# Review of a helical minibinder against an Actinomycetes DUF1801 protein

The starting design was a helical minibinder of 78 residues that could not be placed reliably on its target, a DUF1801 domain-containing protein from Actinomycetes. All structures and outcomes here came from computation, and no affinity was measured.

Target sequence: MDAHEYVAAVPETHRALFERVDRLLREGRDDLETDLSYGILRYRRPGPARARRPALYLGVWEHGVSLYGWSADRDGGFGERHPDLLGGRGTLKLTQARAGEVPDEDLRALFAAALDGPQG

Starting design: MKAEELIELGFKVIEKNEDNEEALREFFDFMEEYLEEFDPELARFARDIIEDIFELKNYKGVKIFLAYLFKELLEELQ

Predicted complex (target, then binder):
């Protein structure tokens, strides 16, 4: 399975949520690379093939959409605003029922912190 | 434990404990200690994903994720 096939297989029940998150990830990042890593989507900034590069991982599960690979100490303030949506040390768990609680701006801040550089 | 030994053990655990959450969790906890020494970012990343899958009781998903993780470790040995 590749990333295109993964996206095509996203269930109808989560399609709108996935598309919202995917759109916000790509906003302002026309060169964002997408592939399949560990069986889920990986969004990475362009760079040398062998270099560690800023990345986010997105999994579509029965509950909705989860985002991984970001750091709680570099999250653009997301964890302070939405502590109830976090799992582990850097998992955002979005369900259809809870996604409306999160403004696009808060997701943009998280994605910028994770993909566009350190937030010191 | 060497990565090769960890990988061999992981495949055996996966095969023997298809729906046994306790066994899969114990193995992942053990593997996490190895991953922390090897690559702390990978260990944290792996923990975050597997906890979502365990919360959903998706033990097939746990096995798939572990297989991908082991595949990545094997490729590093190359």
């Amino acid at each position: 399975m590749d990333a295109h096939e993964y996206v095509a297989a996203v269930p109808e029940t989560h399609r709108a949520l996935f598309e919202r998150v995917d759109r916000l990830l790509r906003e302002g990042r026309d060169d964002l690379e997408t592939d399949l890593s560990y069986g889920i989507l990986r969004y990475r900034r362009p760079g040398p093939a062998r270099a560690r590069r800023p990345a986010l991982y997105l999994g579509v599960w029965e509950h909705g959409v989860s985002l991984y690979g970001w750091s709680a100490d570099r999250d653009g303030g997301f964890g302070e605003r939405h502590p109830d949506l976090l799992g582990g040390r850097g998992t955002l768990k979005l369900t259809q029922a809870r996604a409306g609680e999160v403004p696009d701006e808060d997701l943009r801040a998280l994605f910028a912190a994770a993909l566009d550089g350190p937030q010191g | 434990m060497k990565a090769e030994e960890l990988i061999e053990l992981g495949f055996k655990v996966i095969e023997k404990n298809e729906d046994n959450e306790e066994a899969l969790r114990e193995f992942f906890d053990f593997m996490e200690e190895y991953l922390e020494e090897f690559d702390p970012e990978l260990a944290r990343f792996a923990r975050d994903i597997i906890e979502d899958i365990f919360e959903l009781k998706n033990y097939k998903g746990v096995k798939i994720f572990l297989a991908y993780l082991f595949k990545e470790l094997l490729e590093e040995l190359q």

Each variant was built on the best design so far and compared with it. Target residues are labelled as such, and all others belong to the binder.

## p.Ile53Gln/p.Glu72Asp

Without a settled pose, neither Ile53 in helix 3 nor Glu72 in helix 4 had an identifiable partner. There was reason to expect that replacing both strengthened binding, and the pair was carried forward. Gln53 rested against target Trp61, and Asp72 hydrogen-bonded to target Tyr38. Either contact, or both, may have helped seat the helices.

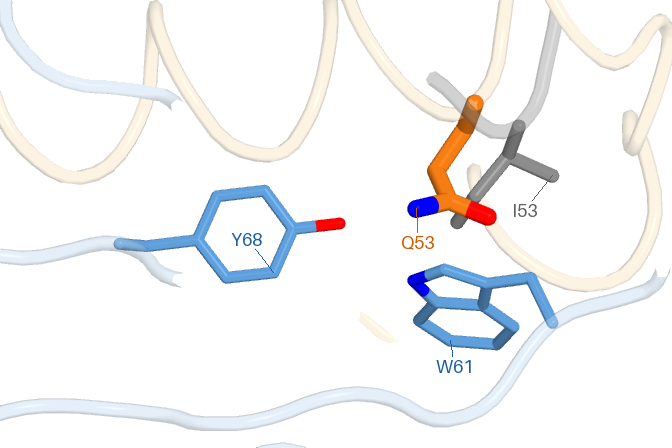
The p.Ile53Gln substitution, with the old side chain gray, the new one orange, and target Trp61 and Tyr68 blue. These views use one predicted model apiece and draw its polar contacts as dashes; the description keeps to bonds found in a majority of the models.

## p.Arg44His

Arg44, in helix 3, lay against target Arg89 and hydrogen-bonded to the backbone of target Trp70. The histidine variant was predicted to bind about as well as the best design so far and was not kept. His44 stayed against target Arg89 and hydrogen-bonded to it, perhaps offsetting the lost backbone bond.

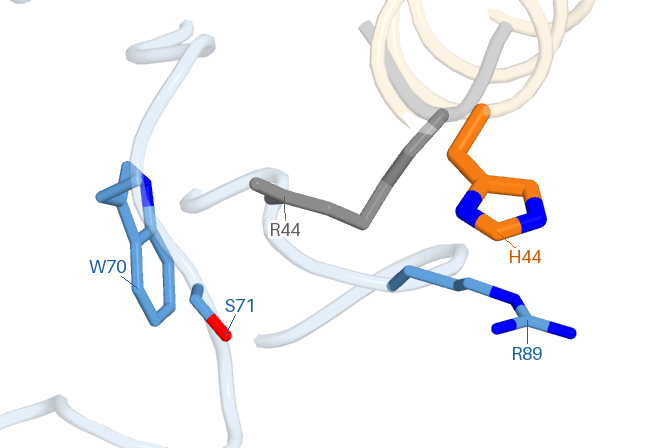
The p.Arg44His substitution beside target Trp70, Ser71 and Arg89.

## p.Glu36Leu/p.Arg44Asp/p.Leu56Tyr

Glu36 in helix 2 had no lasting partner. In helix 3, Arg44 met target Trp70 and Arg89, and Leu56 met target Trp61 and His63. Once all three substitutions were in the sequence, predicted affinity was higher, and they were retained. Asp44 formed a salt bridge with target Arg89, Tyr56 leaned on target His63, and Leu36 remained unengaged. Turning like charges into opposite ones plausibly helped, although that change was not isolated.

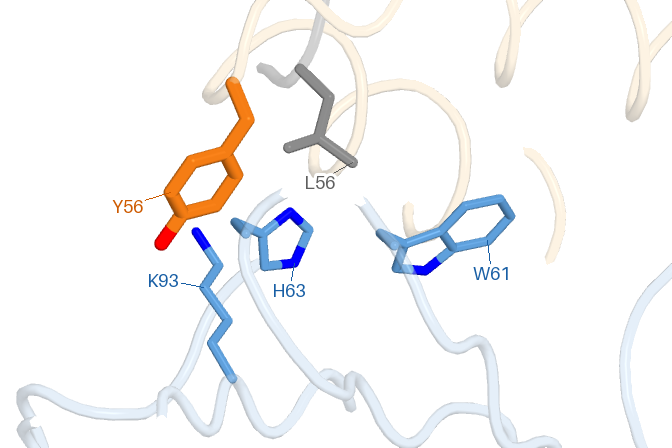
The p.Leu56Tyr substitution with target Trp61, His63 and Lys93.

## p.Leu69His

Leu69, in helix 4, sat against target Tyr38. With histidine there, computed binding was far weaker than that of the best design so far, and the variant was dropped. No dependable pose remained. A polar imidazole was probably a poor replacement for leucine beside the aromatic ring.

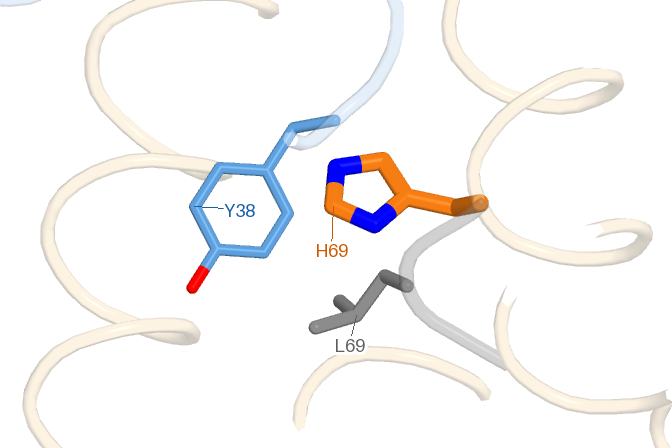
The p.Leu69His substitution next to target Tyr38.

## p.Phe45Met/p.Leu69His

Phe45 in helix 3 nestled among target Tyr38, Tyr57, Tyr68 and Gly69, while Leu69 also touched target Tyr38. With both substitutions present, the binder's modelled hold loosened, and neither was kept. Met45 missed target Tyr68, His69 lay against target Tyr38, and Asp72 gained a hydrogen bond to target Ser37. Histidine was the likelier liability, since it had fared even worse alone.

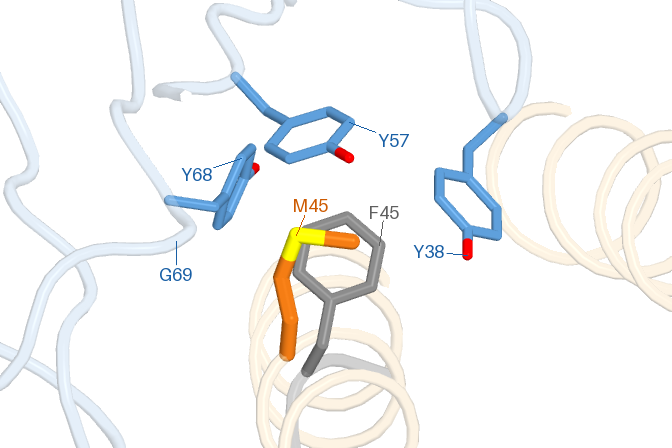
The p.Phe45Met substitution among target Tyr38, Tyr57, Tyr68 and Gly69.

## p.Phe45Met/p.Asp48Gly

Phe45 occupied the target's tyrosine cluster. One turn along, Asp48 touched target Gly88 and hydrogen-bonded to the backbone of target Arg89 and Gly90. This variant's predicted interaction roughly kept the strength of the best design so far, which stayed in place. Met45 reached only target Tyr38 and Tyr57, and Gly48 grazed target Tyr68 and Thr91. The substitutions may each have been harmless, or their effects may have cancelled.

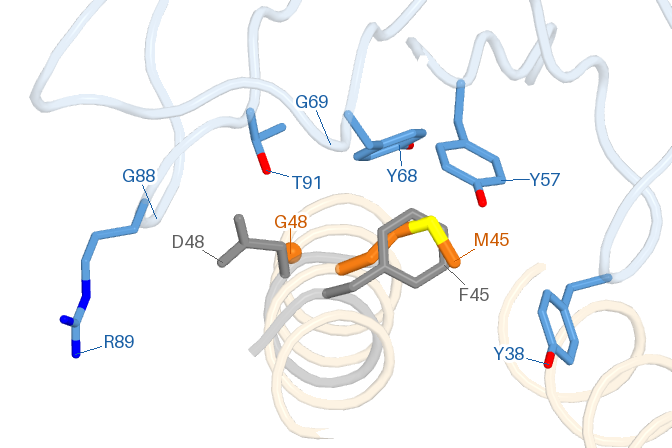
The p.Phe45Met/p.Asp48Gly pair with target Tyr38, Tyr57, Tyr68, Gly69, Gly88, Arg89 and Thr91.

## p.Phe65Ala/p.Leu69His

Phe65 and Leu69, a turn apart in helix 4, both pressed on target Tyr38. There was reason to expect much weaker binding from replacing them, and the variant was discarded. The binder again lacked a reliable placement. Because p.Leu69His alone had done the same, this said little about the alanine.

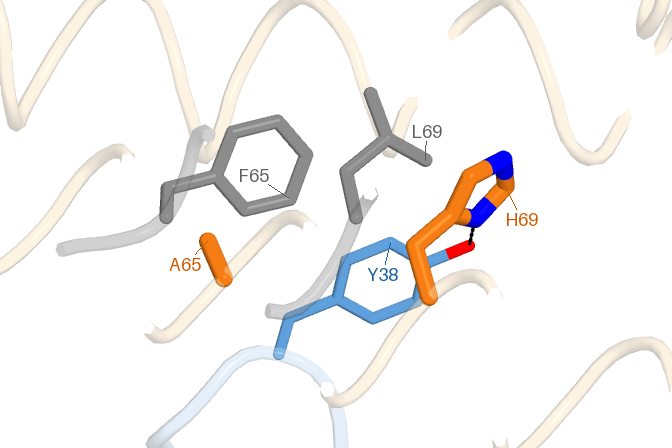
The p.Phe65Ala/p.Leu69His pair beside target Tyr38.

## p.Asp48His

Asp48 lay along the target loop from Gly88 to Gly90, hydrogen-bonding to its backbone. The histidine variant was predicted to be a worse binder than the best design so far and was set aside. His48 kept the bond to target Arg89 but not to target Gly90, and Gln53 lost a hydrogen bond to target Tyr68. The bulkier ring may have shifted helix 3.

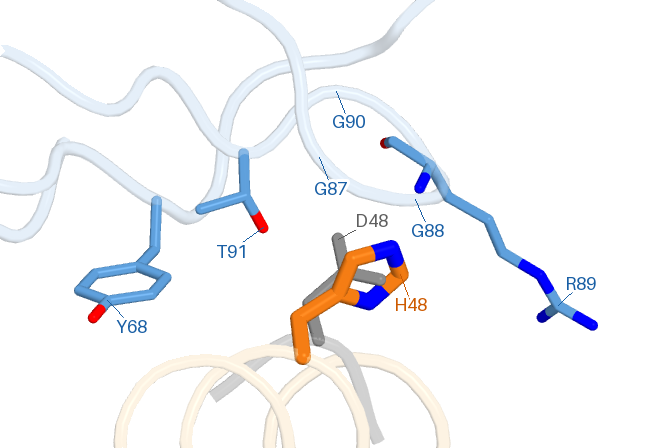
The p.Asp48His substitution near target Tyr68 and the target stretch from Gly87 to Thr91.

## p.Asp48Gly/p.Phe65Ala

Asp48 engaged that same target loop, and Phe65 rested on target Tyr38. Once both were trimmed, predicted affinity rose, and the pair was carried forward. Gly48 and Ala65 made only glancing contacts. Glu32 gained a salt bridge with target Arg89, and Ile49 reached target Tyr38.

Against that, Arg47 came near the like-charged target Arg89, Glu41 lost its salt bridge to target Arg52, Gln53 lost its bond to target Tyr68, and binder Tyr68 left target Gly39. Less bulk may have let the helices settle differently, but the contacts did not clearly explain the gain.

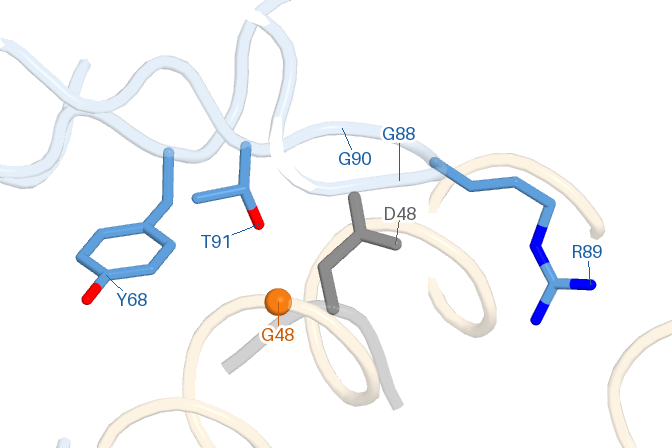
The p.Asp48Gly substitution with target Tyr68, Gly88, Arg89, Gly90 and Thr91.

## p.Ala65Gly

Ala65 only brushed target Tyr38. The glycine variant's computed binding was weaker than that of the best design so far, so alanine stayed. Gly65 brushed the same residue, leaving no explanation in the contacts. Glycine's flexibility may have destabilized helix 4.

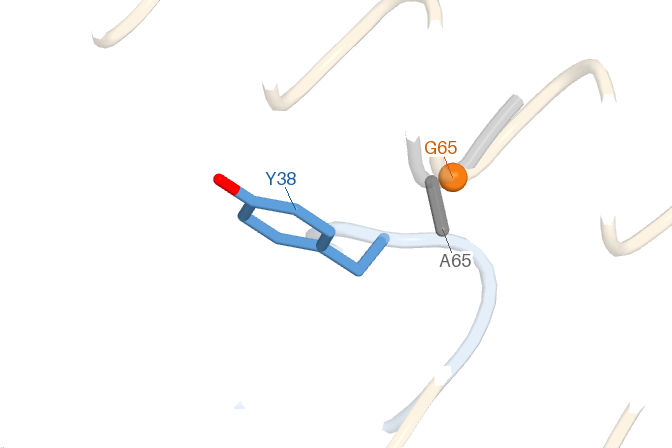
The p.Ala65Gly substitution near target Tyr38.

## p.Glu41Gln/p.Asp44Tyr/p.Asp72Arg

Glu41 in helix 3 grazed target Ser71, Asp44 paired with target Arg89, and Asp72 hydrogen-bonded to target Tyr38. With these substitutions present, the modelled hold loosened greatly, and the variant was rejected. Gln41 remained peripheral, Tyr44 touched target Arg89 without a salt bridge, and Arg72 faced the positive target Arg52. Glu32 also lost its bridge to target Arg89. Removing acids and adding a base near target arginines probably hurt, though no single substitution could be blamed.

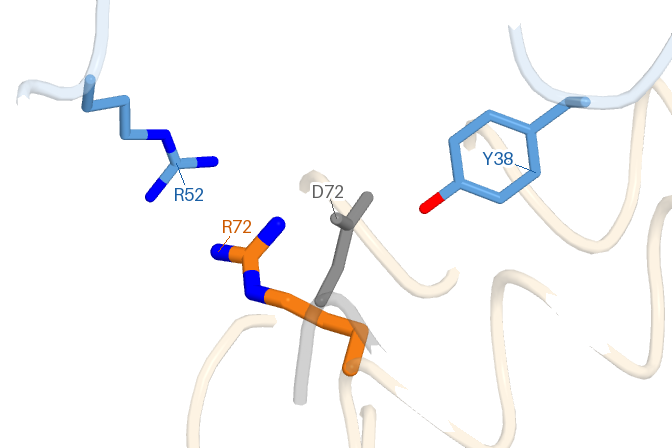
The p.Asp72Arg substitution with target Tyr38 and Arg52.

## p.Phe45Tyr

Phe45 fitted against target Tyr38, Tyr57, Tyr68 and Gly69. With tyrosine there, the predicted interaction lost much of its strength, and phenylalanine stayed. Tyr45 no longer met target Tyr68, although Ile49 gained contact with target Tyr57 and Ala65 with target Tyr38. The added hydroxyl may have lacked room or a hydrogen-bonding partner.

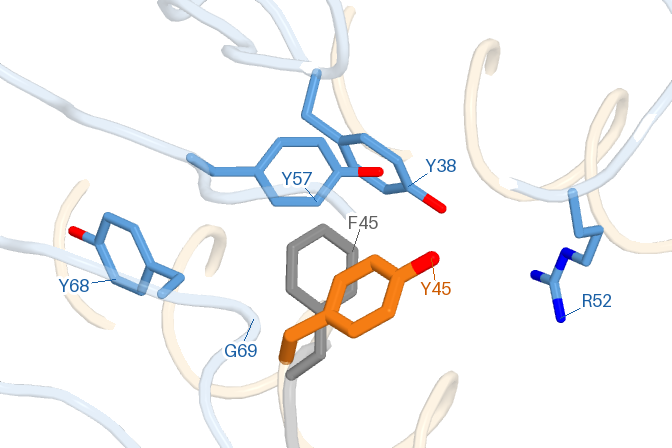
The p.Phe45Tyr substitution among target Tyr38, Arg52, Tyr57, Tyr68 and Gly69.

## p.Glu32Trp/p.Asp52Leu/p.Tyr68Ile

Glu32 in helix 2 paired with target Arg89. Asp52 in helix 3 touched target Trp61, hydrogen-bonded to target Ser66 and Tyr68, and formed a salt bridge with target Lys93. Binder Tyr68 in helix 4 covered target Ser37 and Tyr38. There was reason to expect far weaker binding after these replacements, and none was kept. No trustworthy pose survived. Losing the polar network of Asp52 was a plausible cause, inseparable from the other changes.

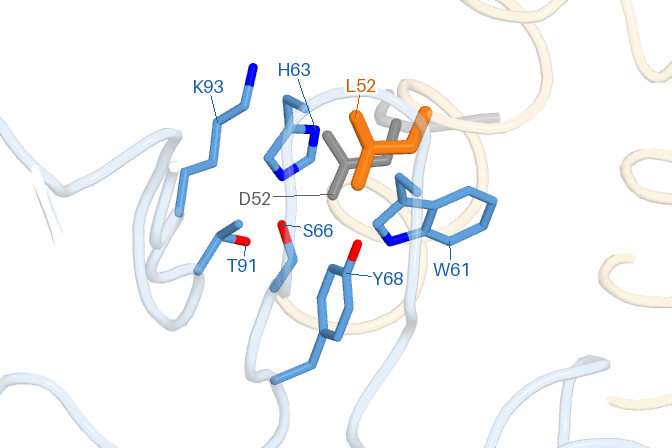
The p.Asp52Leu substitution with target Trp61, His63, Ser66, Tyr68, Thr91 and Lys93.

## p.Ile49Pro

Ile49, midway along helix 3, contacted target Tyr38, Ile40 and Tyr68. The proline variant was predicted to bind worse than the best design so far and was dropped. Pro49 retained only target Tyr68, and Asp52 lost its bond to target Ser66, while Ala65 closed on target Tyr38 and Gln78 bonded to target Arg50. Proline probably both reduced nonpolar contact and strained the helix.

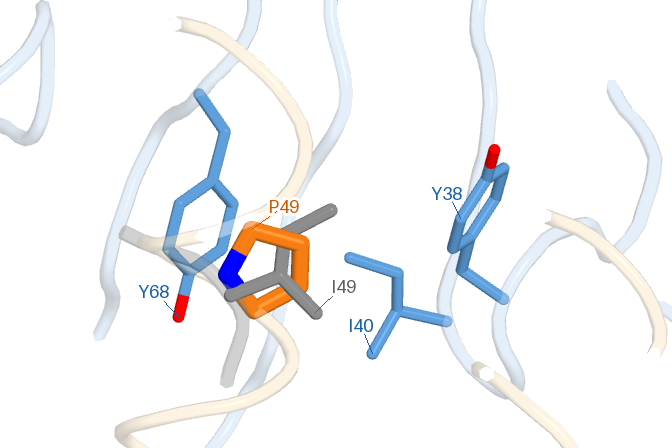
The p.Ile49Pro substitution beside target Tyr38, Ile40 and Tyr68.

## p.Tyr68Asp

Binder Tyr68 lay over target Ser37 and Tyr38. Once aspartate took its place, predicted affinity was higher, and the substitution was retained. Asp68 still touched target Tyr38 and now hydrogen-bonded to its backbone, while Ala65 settled against the same residue. A closer fit there apparently outweighed Asp52 losing its links to target Ser66 and Lys93.

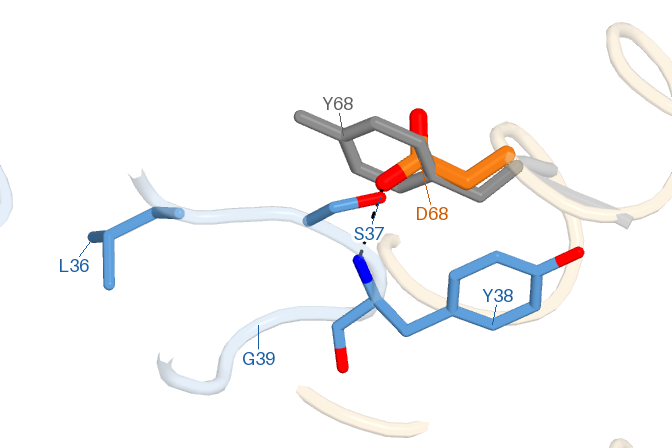
The p.Tyr68Asp substitution along target Leu36, Ser37, Tyr38 and Gly39.

## p.Ile49Leu/p.Leu69Met

Ile49 met target Tyr38, Ile40 and Tyr68, and Leu69 met target Tyr38. This variant's computed binding was far weaker than that of the best design so far, and it was discarded. Both new side chains kept those partners, and Leu49 added target Trp61. Asp52 regained target Ser66 and Lys93, while Phe45 lost target Gly69. The contacts did not account for so large a drop, and side-chain shape at either position may have mattered.

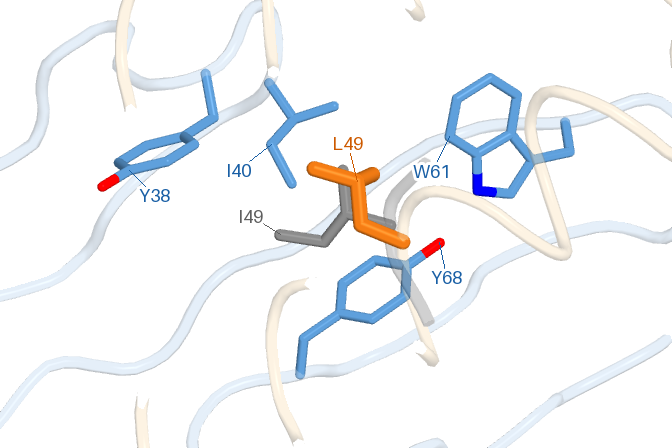
The p.Ile49Leu substitution with target Tyr38, Ile40, Trp61 and Tyr68.

## p.Gly48Glu/p.Asp68Trp

Gly48 skimmed target Tyr68, Arg89 and Thr91, and Asp68 bonded to the backbone of target Tyr38. With both enlarged, the modelled hold loosened sharply, and neither substitution was kept. Glu48 hydrogen-bonded to target Arg89 and Thr91, while Trp68 spread over target Leu36, Ser37 and Tyr38 without the backbone bond. Asp52 regained target Lys93 but left target Trp61. Bulk at either site may have disturbed the seating of the helices.

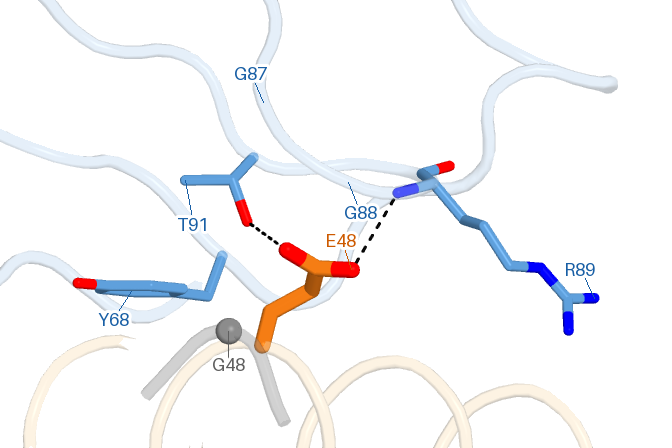
The p.Gly48Glu substitution near target Tyr68, Gly87, Gly88, Arg89 and Thr91.

## p.Phe45Met

Phe45 still sat among target Tyr38, Tyr57, Tyr68 and Gly69. With methionine as the sole change, the predicted interaction gained strength over the best design so far, and it was carried forward. Met45 kept all those partners, and Ile49 additionally reached target Tyr57. The flexible chain probably adapted better to the cluster. In the earlier pairings it had missed target Tyr68, suggesting that its fit depended on the surrounding sequence.

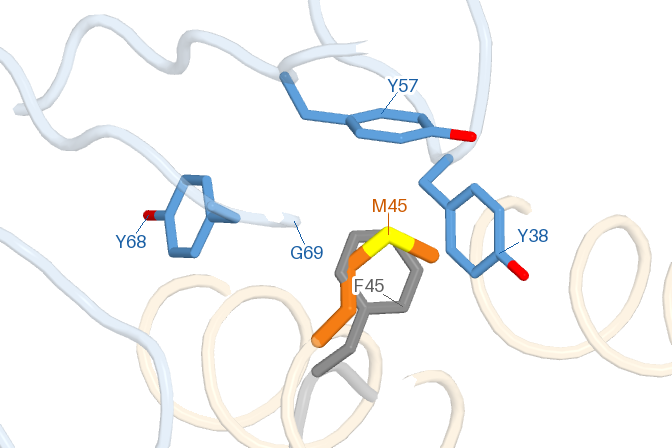
The p.Phe45Met substitution against target Tyr38, Tyr57, Tyr68 and Gly69.

## p.Glu55Arg/p.Glu75Lys

Glu55 in helix 3 formed a salt bridge with target Lys93, and Glu75 in helix 4 scarcely reached target Arg50. There was reason to expect that reversing both charges left binding about the same, and the variant was not adopted. Neither new residue held a lasting contact. The lost bridge may have been exposed to water and therefore worth little.

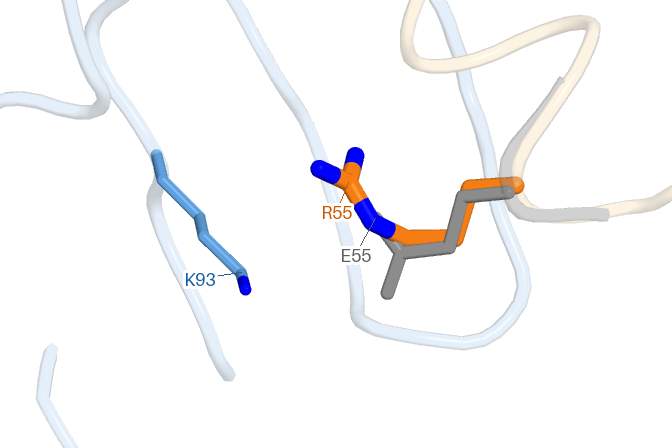
The p.Glu55Arg substitution beside target Lys93.

## The resulting design

The best design overall was the variant made by p.Phe45Met alone. Relative to the start it carried p.Glu36Leu/p.Arg44Asp/p.Phe45Met/p.Asp48Gly/p.Ile53Gln/p.Leu56Tyr/p.Phe65Ala/p.Tyr68Asp/p.Glu72Asp. It was predicted to bind far better, with a confidently modelled interface.

Final design: MKAEELIELGFKVIEKNEDNEEALREFFDFMEEYLLEFDPELADMARGIIEDQFEYKNYKGVKIALADLFKDLLEELQ

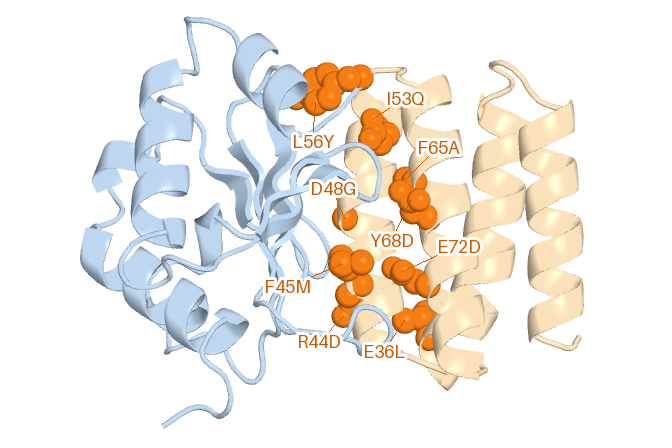
The whole final complex, with the target pale blue, the binder pale orange, and side chains that differ from the start as orange spheres.

## What this target wants from a binder

The predictions favored helices 3 and 4 closing around target Tyr38. Helix 3 supplied the nonpolar Met45 and Ile49 to the cluster of target Tyr38, Tyr57 and Tyr68, then Asp52, Gln53 and Tyr56 to the patch around target Trp61 and His63. Helix 4 met target Tyr38 with a small Ala65, an aliphatic Leu69, and the short hydrogen-bonding acids Asp68 and Asp72. Of the retained substitutions, only those giving Met45 and Asp68 were tested singly.

Around this core, the predictions favored acids facing the target's arginines: Glu32 and Asp44 at target Arg89, Asp39 and Glu76 at target Arg52, and Glu41 at target Arg74. The acids at positions 55 and 75 appeared dispensable. Position 48 seemed best kept small.

The predictions disfavored tyrosine at 45, histidine at 48 or 69, proline at 49 and glycine at 65. As combinations, they also disfavored removing the acids at 41, 44 and 72, placing hydrophobic replacements at 32, 52 and 68, enlarging 48 and 68, and even the conservative p.Ile49Leu/p.Leu69Met. Overall, they favored a closely fitted nonpolar core bordered by short, mostly acidic side chains.